Target, a helix-turn-helix domain protein from Caldicellulosiruptor: MNILEKLRRERNLSISKVSIKTGLNYNILWQVEKGYRKAYPRMMKALSEFYGVAVNEIFEDDGTPKVVNR

Starting antibody Fv: VH: QVQLVESGGGVVQPGRSLRLSCAASGFTISDYNMHWVRQTTGKGLEWVAIIMFEGGDEYYADSVKGRLTISRDNSKNTLYLQMNSLRVEDTALYYCARDGPLGPDFLFGFAIWGQGTMVTVSS VL: DIQMTQSPSTLSASVGDRVTITCRASQSVYDDLAWYQQKPGKAPNLLIYKTDSLESGVPSRFSGSGSGTEFTLTISSLQPDDFATYYCQQYFFPDTFGQGTRVEIK

The two are predicted to dock like this:
């Protein structure tokens, strides 16, 4: 599980709701959360602002979502 | 064979309502994000609305918000566009389009479109 | 919303010509850009996705390039079947299209 999935599930949000609220494409957002794609800088900023969590707490420098230790 | 077929267009006066249908065959409509896109000679292609397969969430272009409503009926495998309070500027050829499939690969754009149904709003 | 601007609006060309159409985004769409071809009375036909990937069945004379805010569709040697209108689309969200470029016979 990565921190994007954790933050989203904690707020009882679907990926479609996040897409609509952030203005990010659903398919791209899905790929980033599933680890198939790195987030672009604009996506990192939008998700940071949406969740209220600093960019560097969500993403590695290259746009890879951070893995959550369980 | 994957196919989309629009219907329900016609000539109506401003302020009236119209309901467009998009019948899907060869795939299950609720497995894809589905879109309406309209076209005029003046503006070309204009995206109108999306219905998300996940949860049926909807999003609209600002130009149609509050007047047009996208929906689907999964039992009929059909997408709809309810058009209320129609204006002359809503005059267009209306297409439905299927979004690309989800997967590890990149987004493919809209590869599957219907033939369009014409809506004319005039006095 | 991200505004897409195509140039030229209309282009006259002869069979065999190299044709170049440009598309500019009001802000970066990275490489999430598609190109469509549309002939009169027909639905748009997807040519290129993700800037430079040809959709299945599209002739190799079509190519795409660019990144960020500037994108180009190139037809290396125009054929009679290529006289059509071309649209770019960004799919970052919400989707927006360029206003179209009509390629017509000279």
């Amino acid at each position: 599980m990565n921190i994007l999935e954790k933050l989203r599930r904690e707020r009882n949000l679907s990926i479609s709701k996040v897409s609509i609220k952030t203005g990010l494409n659903y398919n791209i957002l899905w790929q980033v959360e599933k680890g198939y794609r790195k987030a672009y800088p604009r996506m990192m900023k939008a998700l940071s602002e949406f969740y209220g969590v600093a960019v560097n707490e969500i993403f590695e420098d290259d746009g890879t979502p951070k893995v959550v230790n369980r | 064979q994957v196919q989309l077929v629009e219907s329900g267009g016609g000539v109506v006066q401003p302020g009236r309502s119209l309901r467009l249908s998009c019948a899907a065959s060869g795939f299950t409509i609720s497995d894809y994000n589905m879109h309406w896109v309209r076209q005029t000679t003046g503006k070309g292609l204009e995206w109108v609305a999306i219905i998300m397969f996940e949860g049926g969430d909807e999003y609209y272009a600002d130009s149609v918000k509050g007047r047009l409503t996208i929906s689907r009926d999964n039992s009929k495998n059909t997408l709809y566009l309810q058009m209320n309070s129609l204006r002359v500027e809503d005059t267009a050829l209306y297409y439905c389009a299927r979004d690309g499939p989800l997967g590890p690969d990149f987004l493919f754009g809209f590869a599957i479109w219907g033939q369009g149904t014409m809506v004319t709003v005039s006095s | 919303d991200i505004q897409m601007t195509q140039s030229p609006s209309t282009l006259s060309a002869s069979v065999g010509d190299r044709v170049t159409i440009t598309c500019r985004a009001s802000q970066s769409v990275y490489d999430d850009l598609a190109w469509y071809q549309q002939k009169p009375g027909k639905a748009p036909n997807l040519l290129i996705y993700k800037t430079d990937s040809l959709e299945s069945g599209v002739p190799s004379r079509f190519s795409g390039s660019g990144s960020g805010t500037e994108f180009t569709l190139t037809i290396s040697s125009l054929q009679p079947d290529d006289f059509a209108t071309y649209y770019c689309q960004q799919y970052f969200f919400p989707d927006t299209f360029g206003q179209g470029t009509r390629v017509e016979i000279k």

The site spans a helical patch around S16, K17 and I20, a central stretch from G23 to Q31, and a flank from Y36 to M43. Antibody residues carry VH or VL and are numbered sequentially along each chain; unprefixed residues are the target's. All structures and effects on binding are computed, not measured.

## Round 1: VL F92D

VL F92, in CDR-L3, rests against I28, Y40, R42 and M43 and shares a backbone hydrogen bond with N25. Would dropping VL F92D from the panel mean missing a better binder?

Result: No, predicted binding declines. Aspartate forms a salt bridge with R42 but loses the ring's packing and the N25 bond, and VL D32 stops bonding to Y40. The charge pair seems poor compensation.

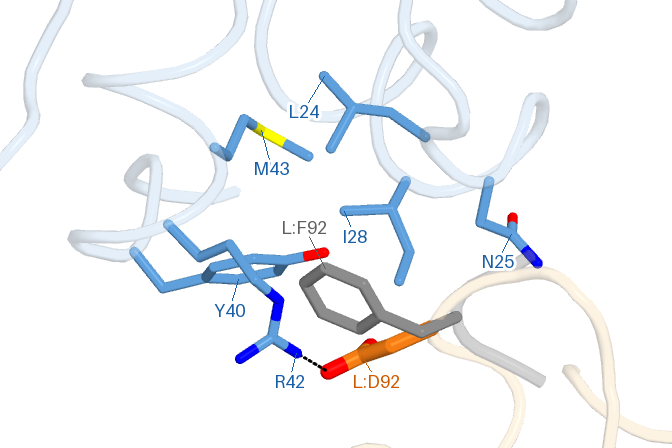
VL F92D near Y40, R42 and M43, with the old side chain gray, the new one orange and target residues blue. Here and below, any dashes link polar atoms that lie close in one sampled model; some don't hold up in repeat predictions, and the text doesn't count them.

## Round 2: VH Y59L/D105G

VH Y59, in CDR-H2, leans on I20, while VH D105, in CDR-H3, has no lasting contact. Is binding impaired by VH Y59L/D105G?

Result: Yes, it is predicted to weaken. Leucine still meets I20, but the bond from VL D32 to Y40 disappears. A smaller packing surface or a looser loop could be responsible; the changes are not tested separately.

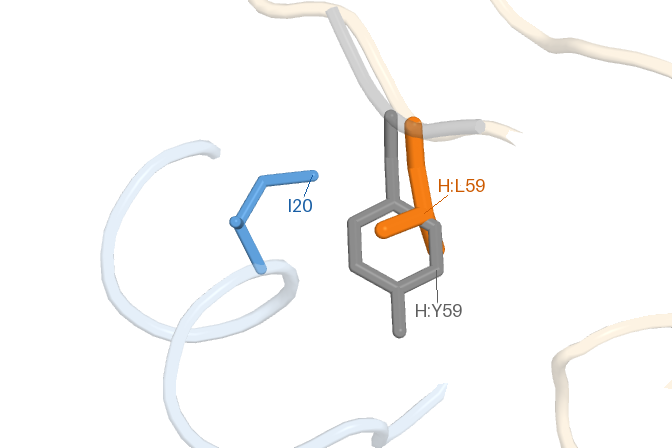
VH Y59L beside I20.

## Round 3: VH G103D/VL F92D

VH G103, in CDR-H3, bonds to Q31 through its backbone, and VL F92 lies against the patch around Y40. Is replacing both with aspartate harmful or helpful to the complex?

Result: Very harmful, by prediction. The Q31 bond survives and VL D92 pairs with R42, but VL D31 and VL D32 lose their bonds to Y40. The decline exceeds that for VL F92D alone, suggesting that VH G103D adds a cost in this combination.

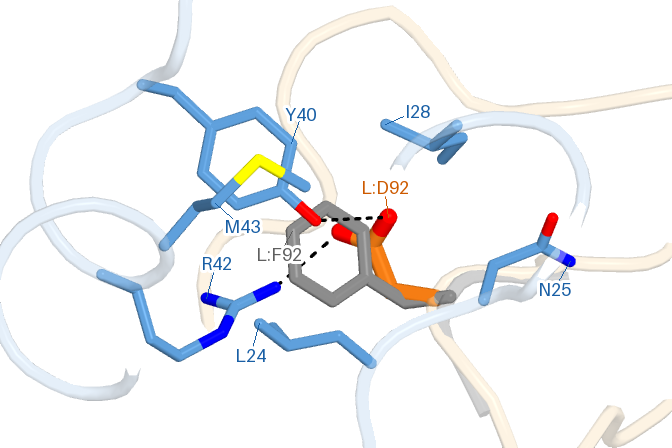
VL F92D amid I28, Y40, R42 and M43.

## Round 4: VH M52F

VH M52, in CDR-H2, sits against S16, I20 and Y26. Would discarding VH M52F mean missing a better binder?

Result: Yes, keep it; predicted binding improves, making this the best design so far. Phenylalanine meets the same residues, and VH D57 gains a hydrogen bond to S14. A rigid ring probably fills the space by I20 and Y26 better than flexible methionine.

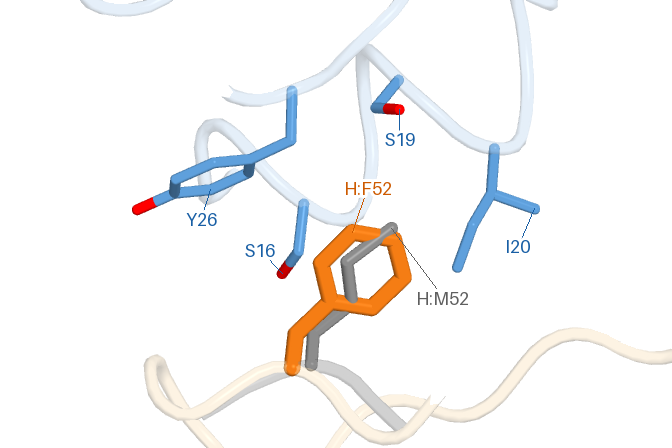
VH M52F with S16, S19, I20 and Y26.

## Round 5: VH P104G

VH P104, in CDR-H3, touches Y36 and makes a backbone hydrogen bond to Q31. Does VH P104G impair binding?

Result: Yes, modelled binding is impaired. Glycine only grazes Q31 and leaves Y36 behind. Proline likely supplies both a nonpolar surface and the stiffness to position the loop.

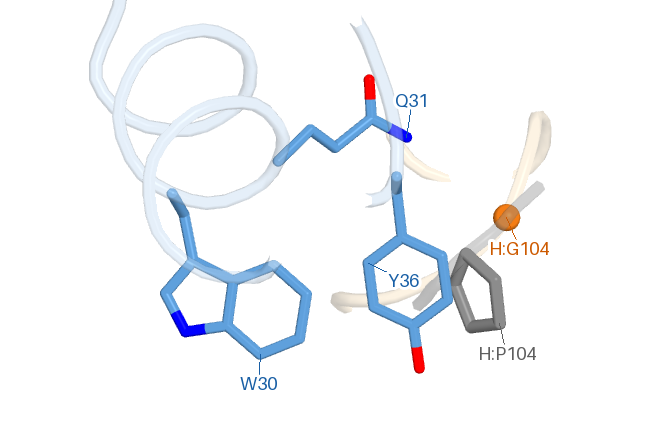
VH P104G near W30, Q31 and Y36.

## Round 6: VL F92R

VL F92 now nestles among L24, Y40, R42 and M43, still bonded to N25. Does VL F92R harm or help the complex?

Result: It harms predicted binding. Arginine keeps the N25 bond and hydrogen-bonds to Y40, but its packing shrinks to Y40 alone, and several CDR-L1 bonds to Y40 and R42 vanish. With either charge faring poorly, this position appears to need a hydrophobic side chain.

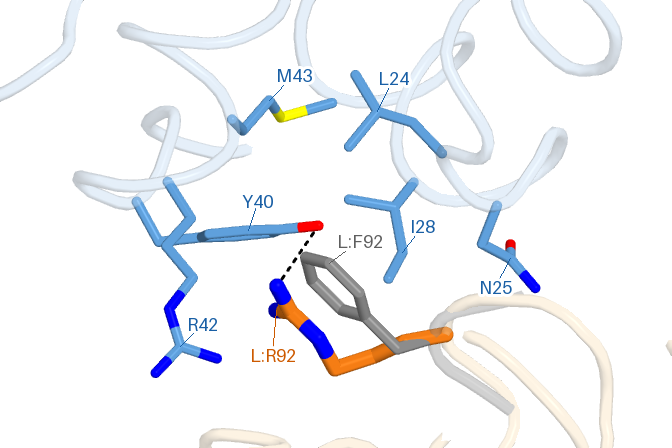
VL F92R among L24, Y40, R42 and M43.

## Round 7: VL F93H

VL F93, in CDR-L3, lies along G23, L24 and N25. Would leaving out VL F93H mean missing a better binder?

Result: No, it is predicted to bind about the same, and it is not kept. Histidine hydrogen-bonds to the G23 backbone, and VL P94 comes into contact with G23, perhaps offsetting the lost packing.

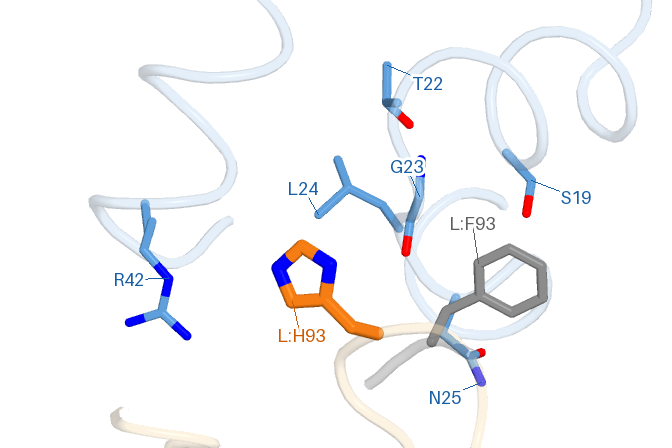
VL F93H alongside G23, L24 and N25.

## Round 8: VH G55D/L107V

Neither VH G55, in CDR-H2, nor VH L107, in CDR-H3, touches the target consistently. Is binding impaired by VH G55D/L107V?

Result: Not at all; predicted binding is enhanced, and both changes join the best design so far. Aspartate hydrogen-bonds to S14 and S16 and forms a salt bridge with K17, while VH D57 gives up its S14 bond. Valine touches Q31 and bonds to N27 through its backbone. An acid plausibly suits the hydroxyls and lysine at the start of this helix, but neither change can be credited alone.

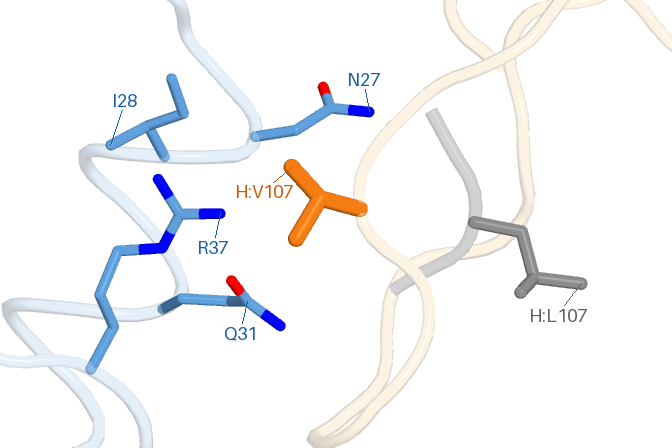
VH L107V near N27, I28, Q31 and R37.

## Round 9: VH G103V

VH G103 reaches Q31 through its backbone. Is VH G103V harmful or helpful?

Result: Neither; the prediction is roughly neutral, so glycine stays. The Q31 bond persists, and VH G100 takes over bonding to N27 from VH D99 and VH V107. Since valine fits, aspartate's apparent cost here may reflect charge more than size.

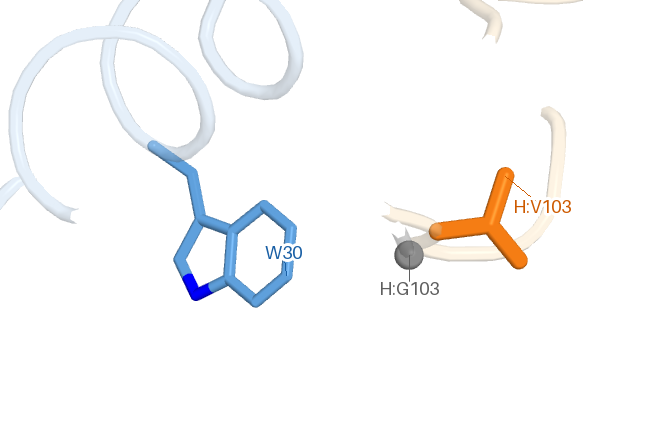
VH G103V beside W30.

## Round 10: VL Q27W

VL Q27, in CDR-L1, only brushes R42. Would dropping VL Q27W mean missing a better binder?

Result: No, computed binding is about the same, and glutamine stays. Tryptophan also just skims R42, while VL F92 loses touch with M43. This position seems too peripheral for a large ring to help.

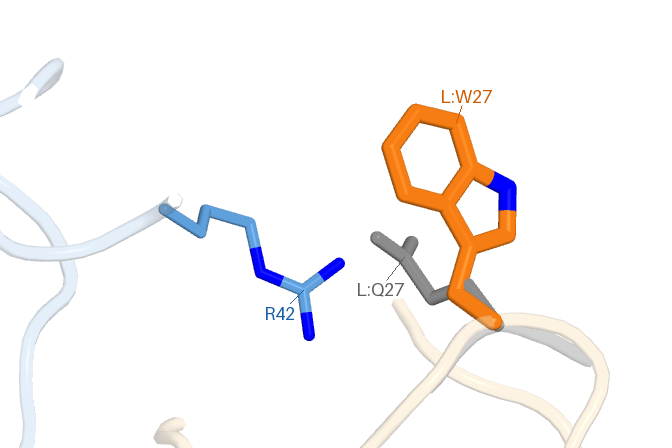
VL Q27W next to R42.

## Round 11: VH V107P

VH V107 touches Q31 and has a backbone bond to N27. Does VH V107P impair binding?

Result: No, predicted binding is preserved, though the change is not adopted. Proline makes no lasting contact, but VH F108 settles against N27, I28 and Q31, which may make up for the loss.

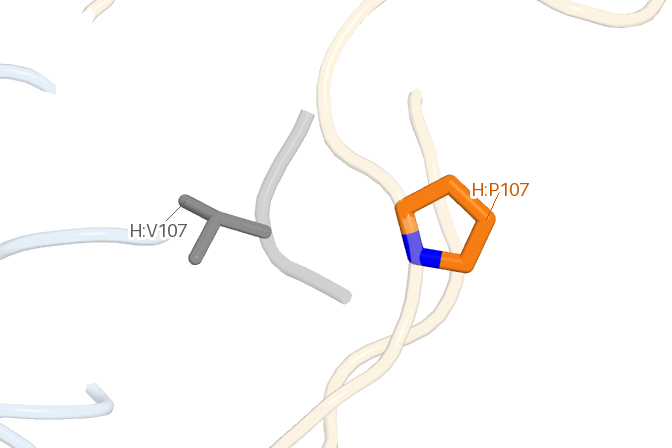
VH V107P, with the old binder laid onto the new pose and no target residue close enough to draw.

## Round 12: VH L102K

VH L102, in CDR-H3, fits against Y26, N27 and W30. Is VH L102K harmful or helpful to the complex?

Result: Harmful to predicted binding. Lysine retains only the W30 contact. This largely aromatic surface probably prefers a branched, nonpolar side chain to a charged one.

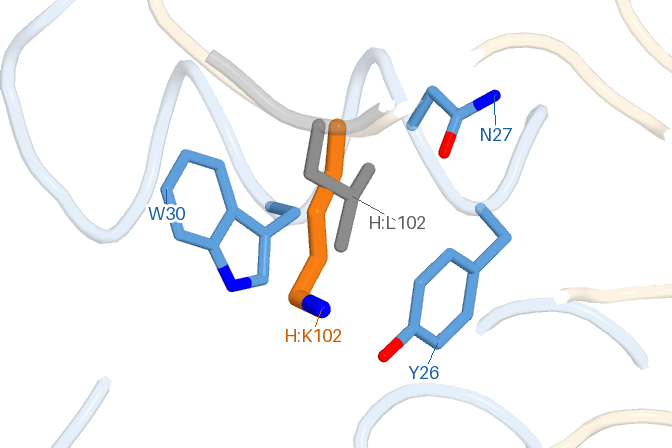
VH L102K with Y26, N27 and W30.

## Round 13: VH Y59F/VL Y91F

VH Y59 rests on I20, and VL Y91, in CDR-L3, bonds to N25 through its backbone. Would omitting the double phenylalanine variant mean missing a better binder?

Result: No, expected binding is similar, and both tyrosines stay. Both contacts survive, although VH V107 loses its N27 bond and VL F93 leaves N25. The hydroxyls appear dispensable.

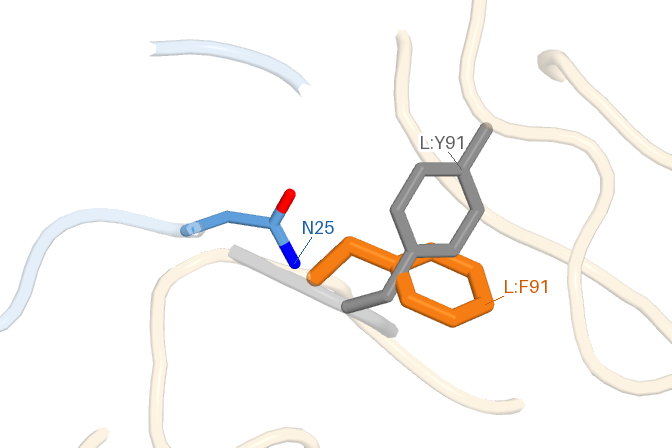
VL Y91F beside N25.

## Round 14: VH F52V

VH F52 now covers S16, S19, I20 and Y26. Is binding impaired by VH F52V?

Result: Yes, predicted binding falls sharply. Valine reaches only S16 and Y26, and VH E54 no longer lies against S14 and I15. With methionine also trailing phenylalanine, the position seems to reward reach and a broad nonpolar face.

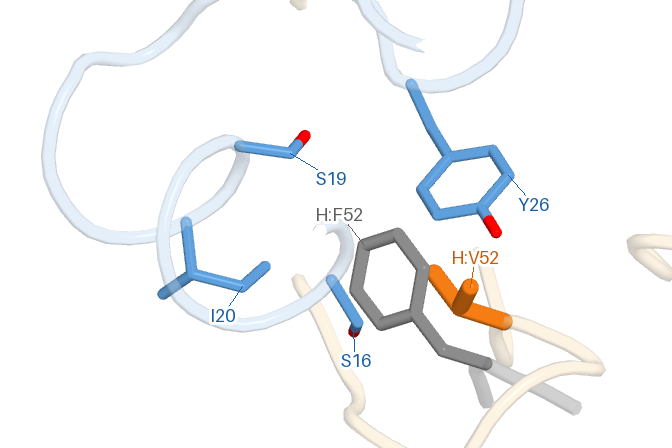
VH F52V facing S16, S19, I20 and Y26.

## Round 15: VL P94R

VL P94, in CDR-L3, has no consistent contact with the target. Does VL P94R harm or help the complex?

Result: It helps predicted binding and is kept. Arginine hydrogen-bonds to the backbone of S19 and I20, rests on G23 and pairs with it backbone to backbone. VH F106 and VH F108 gain packing around N27, while VH V107 and VL S28 lose backbone bonds. Arginine likely suits the exposed carbonyls at the end of the target helix, and removing proline frees a backbone NH.

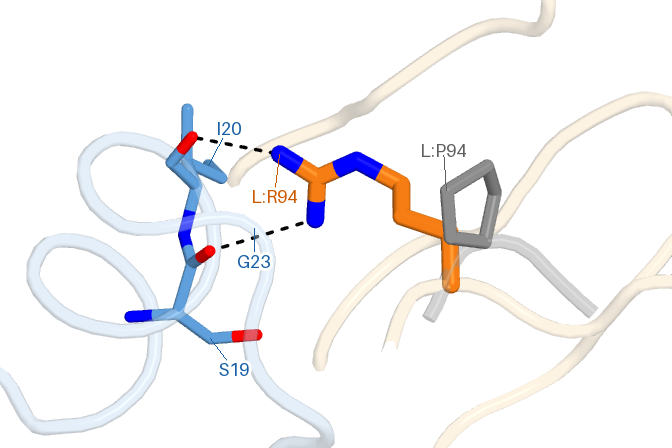
VL P94R with S19, I20 and G23.

## What the target wants

The overall best design carries VH M52F/G55D/L107V and VL P94R. It is predicted to bind far better than the start, with a confidently modelled interface.

Its sequence: VH: QVQLVESGGGVVQPGRSLRLSCAASGFTISDYNMHWVRQTTGKGLEWVAIIFFEDGDEYYADSVKGRLTISRDNSKNTLYLQMNSLRVEDTALYYCARDGPLGPDFVFGFAIWGQGTMVTVSS VL: DIQMTQSPSTLSASVGDRVTITCRASQSVYDDLAWYQQKPGKAPNLLIYKTDSLESGVPSRFSGSGSGTEFTLTISSLQPDDFATYYCQQYFFRDTFGQGTRVEIK

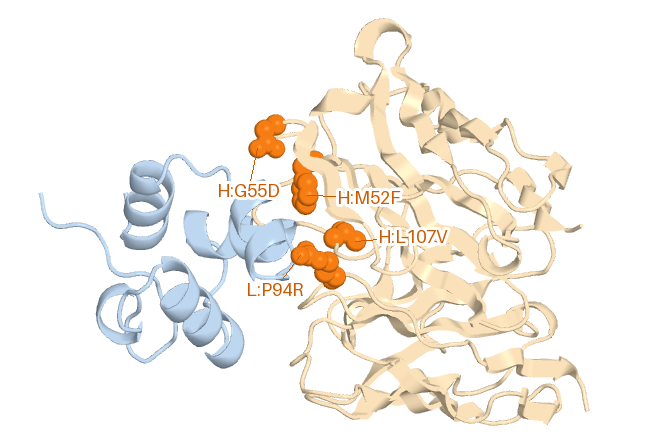
The final complex, with the target pale blue, the binder pale orange and side chains that differ from the start as orange spheres.

The predictions favor nonpolar anchors: an aromatic ring at VH 52 against I20 and Y26, leucine at VH 102 against Y26 and W30, proline at VH 104 by Y36, and phenylalanine at VL 92 among L24, Y40, R42 and M43. Around these, they favor arginine at VL 94 for the backbone from S19 to G23, and acidic CDR-H2 residues facing S14, S16 and K17, although VH D55 shows its benefit only in a pair with VH V107.

The changes VL Q27W, VL F93H, VH G103V, VH V107P and VH Y59F/VL Y91F make little predicted difference. The predictions argue against a small side chain at VH 52, either charge at VL 92, lysine at VH 102 and glycine at VH 104, as well as the tested combinations containing VH G103D or VH Y59L/D105G.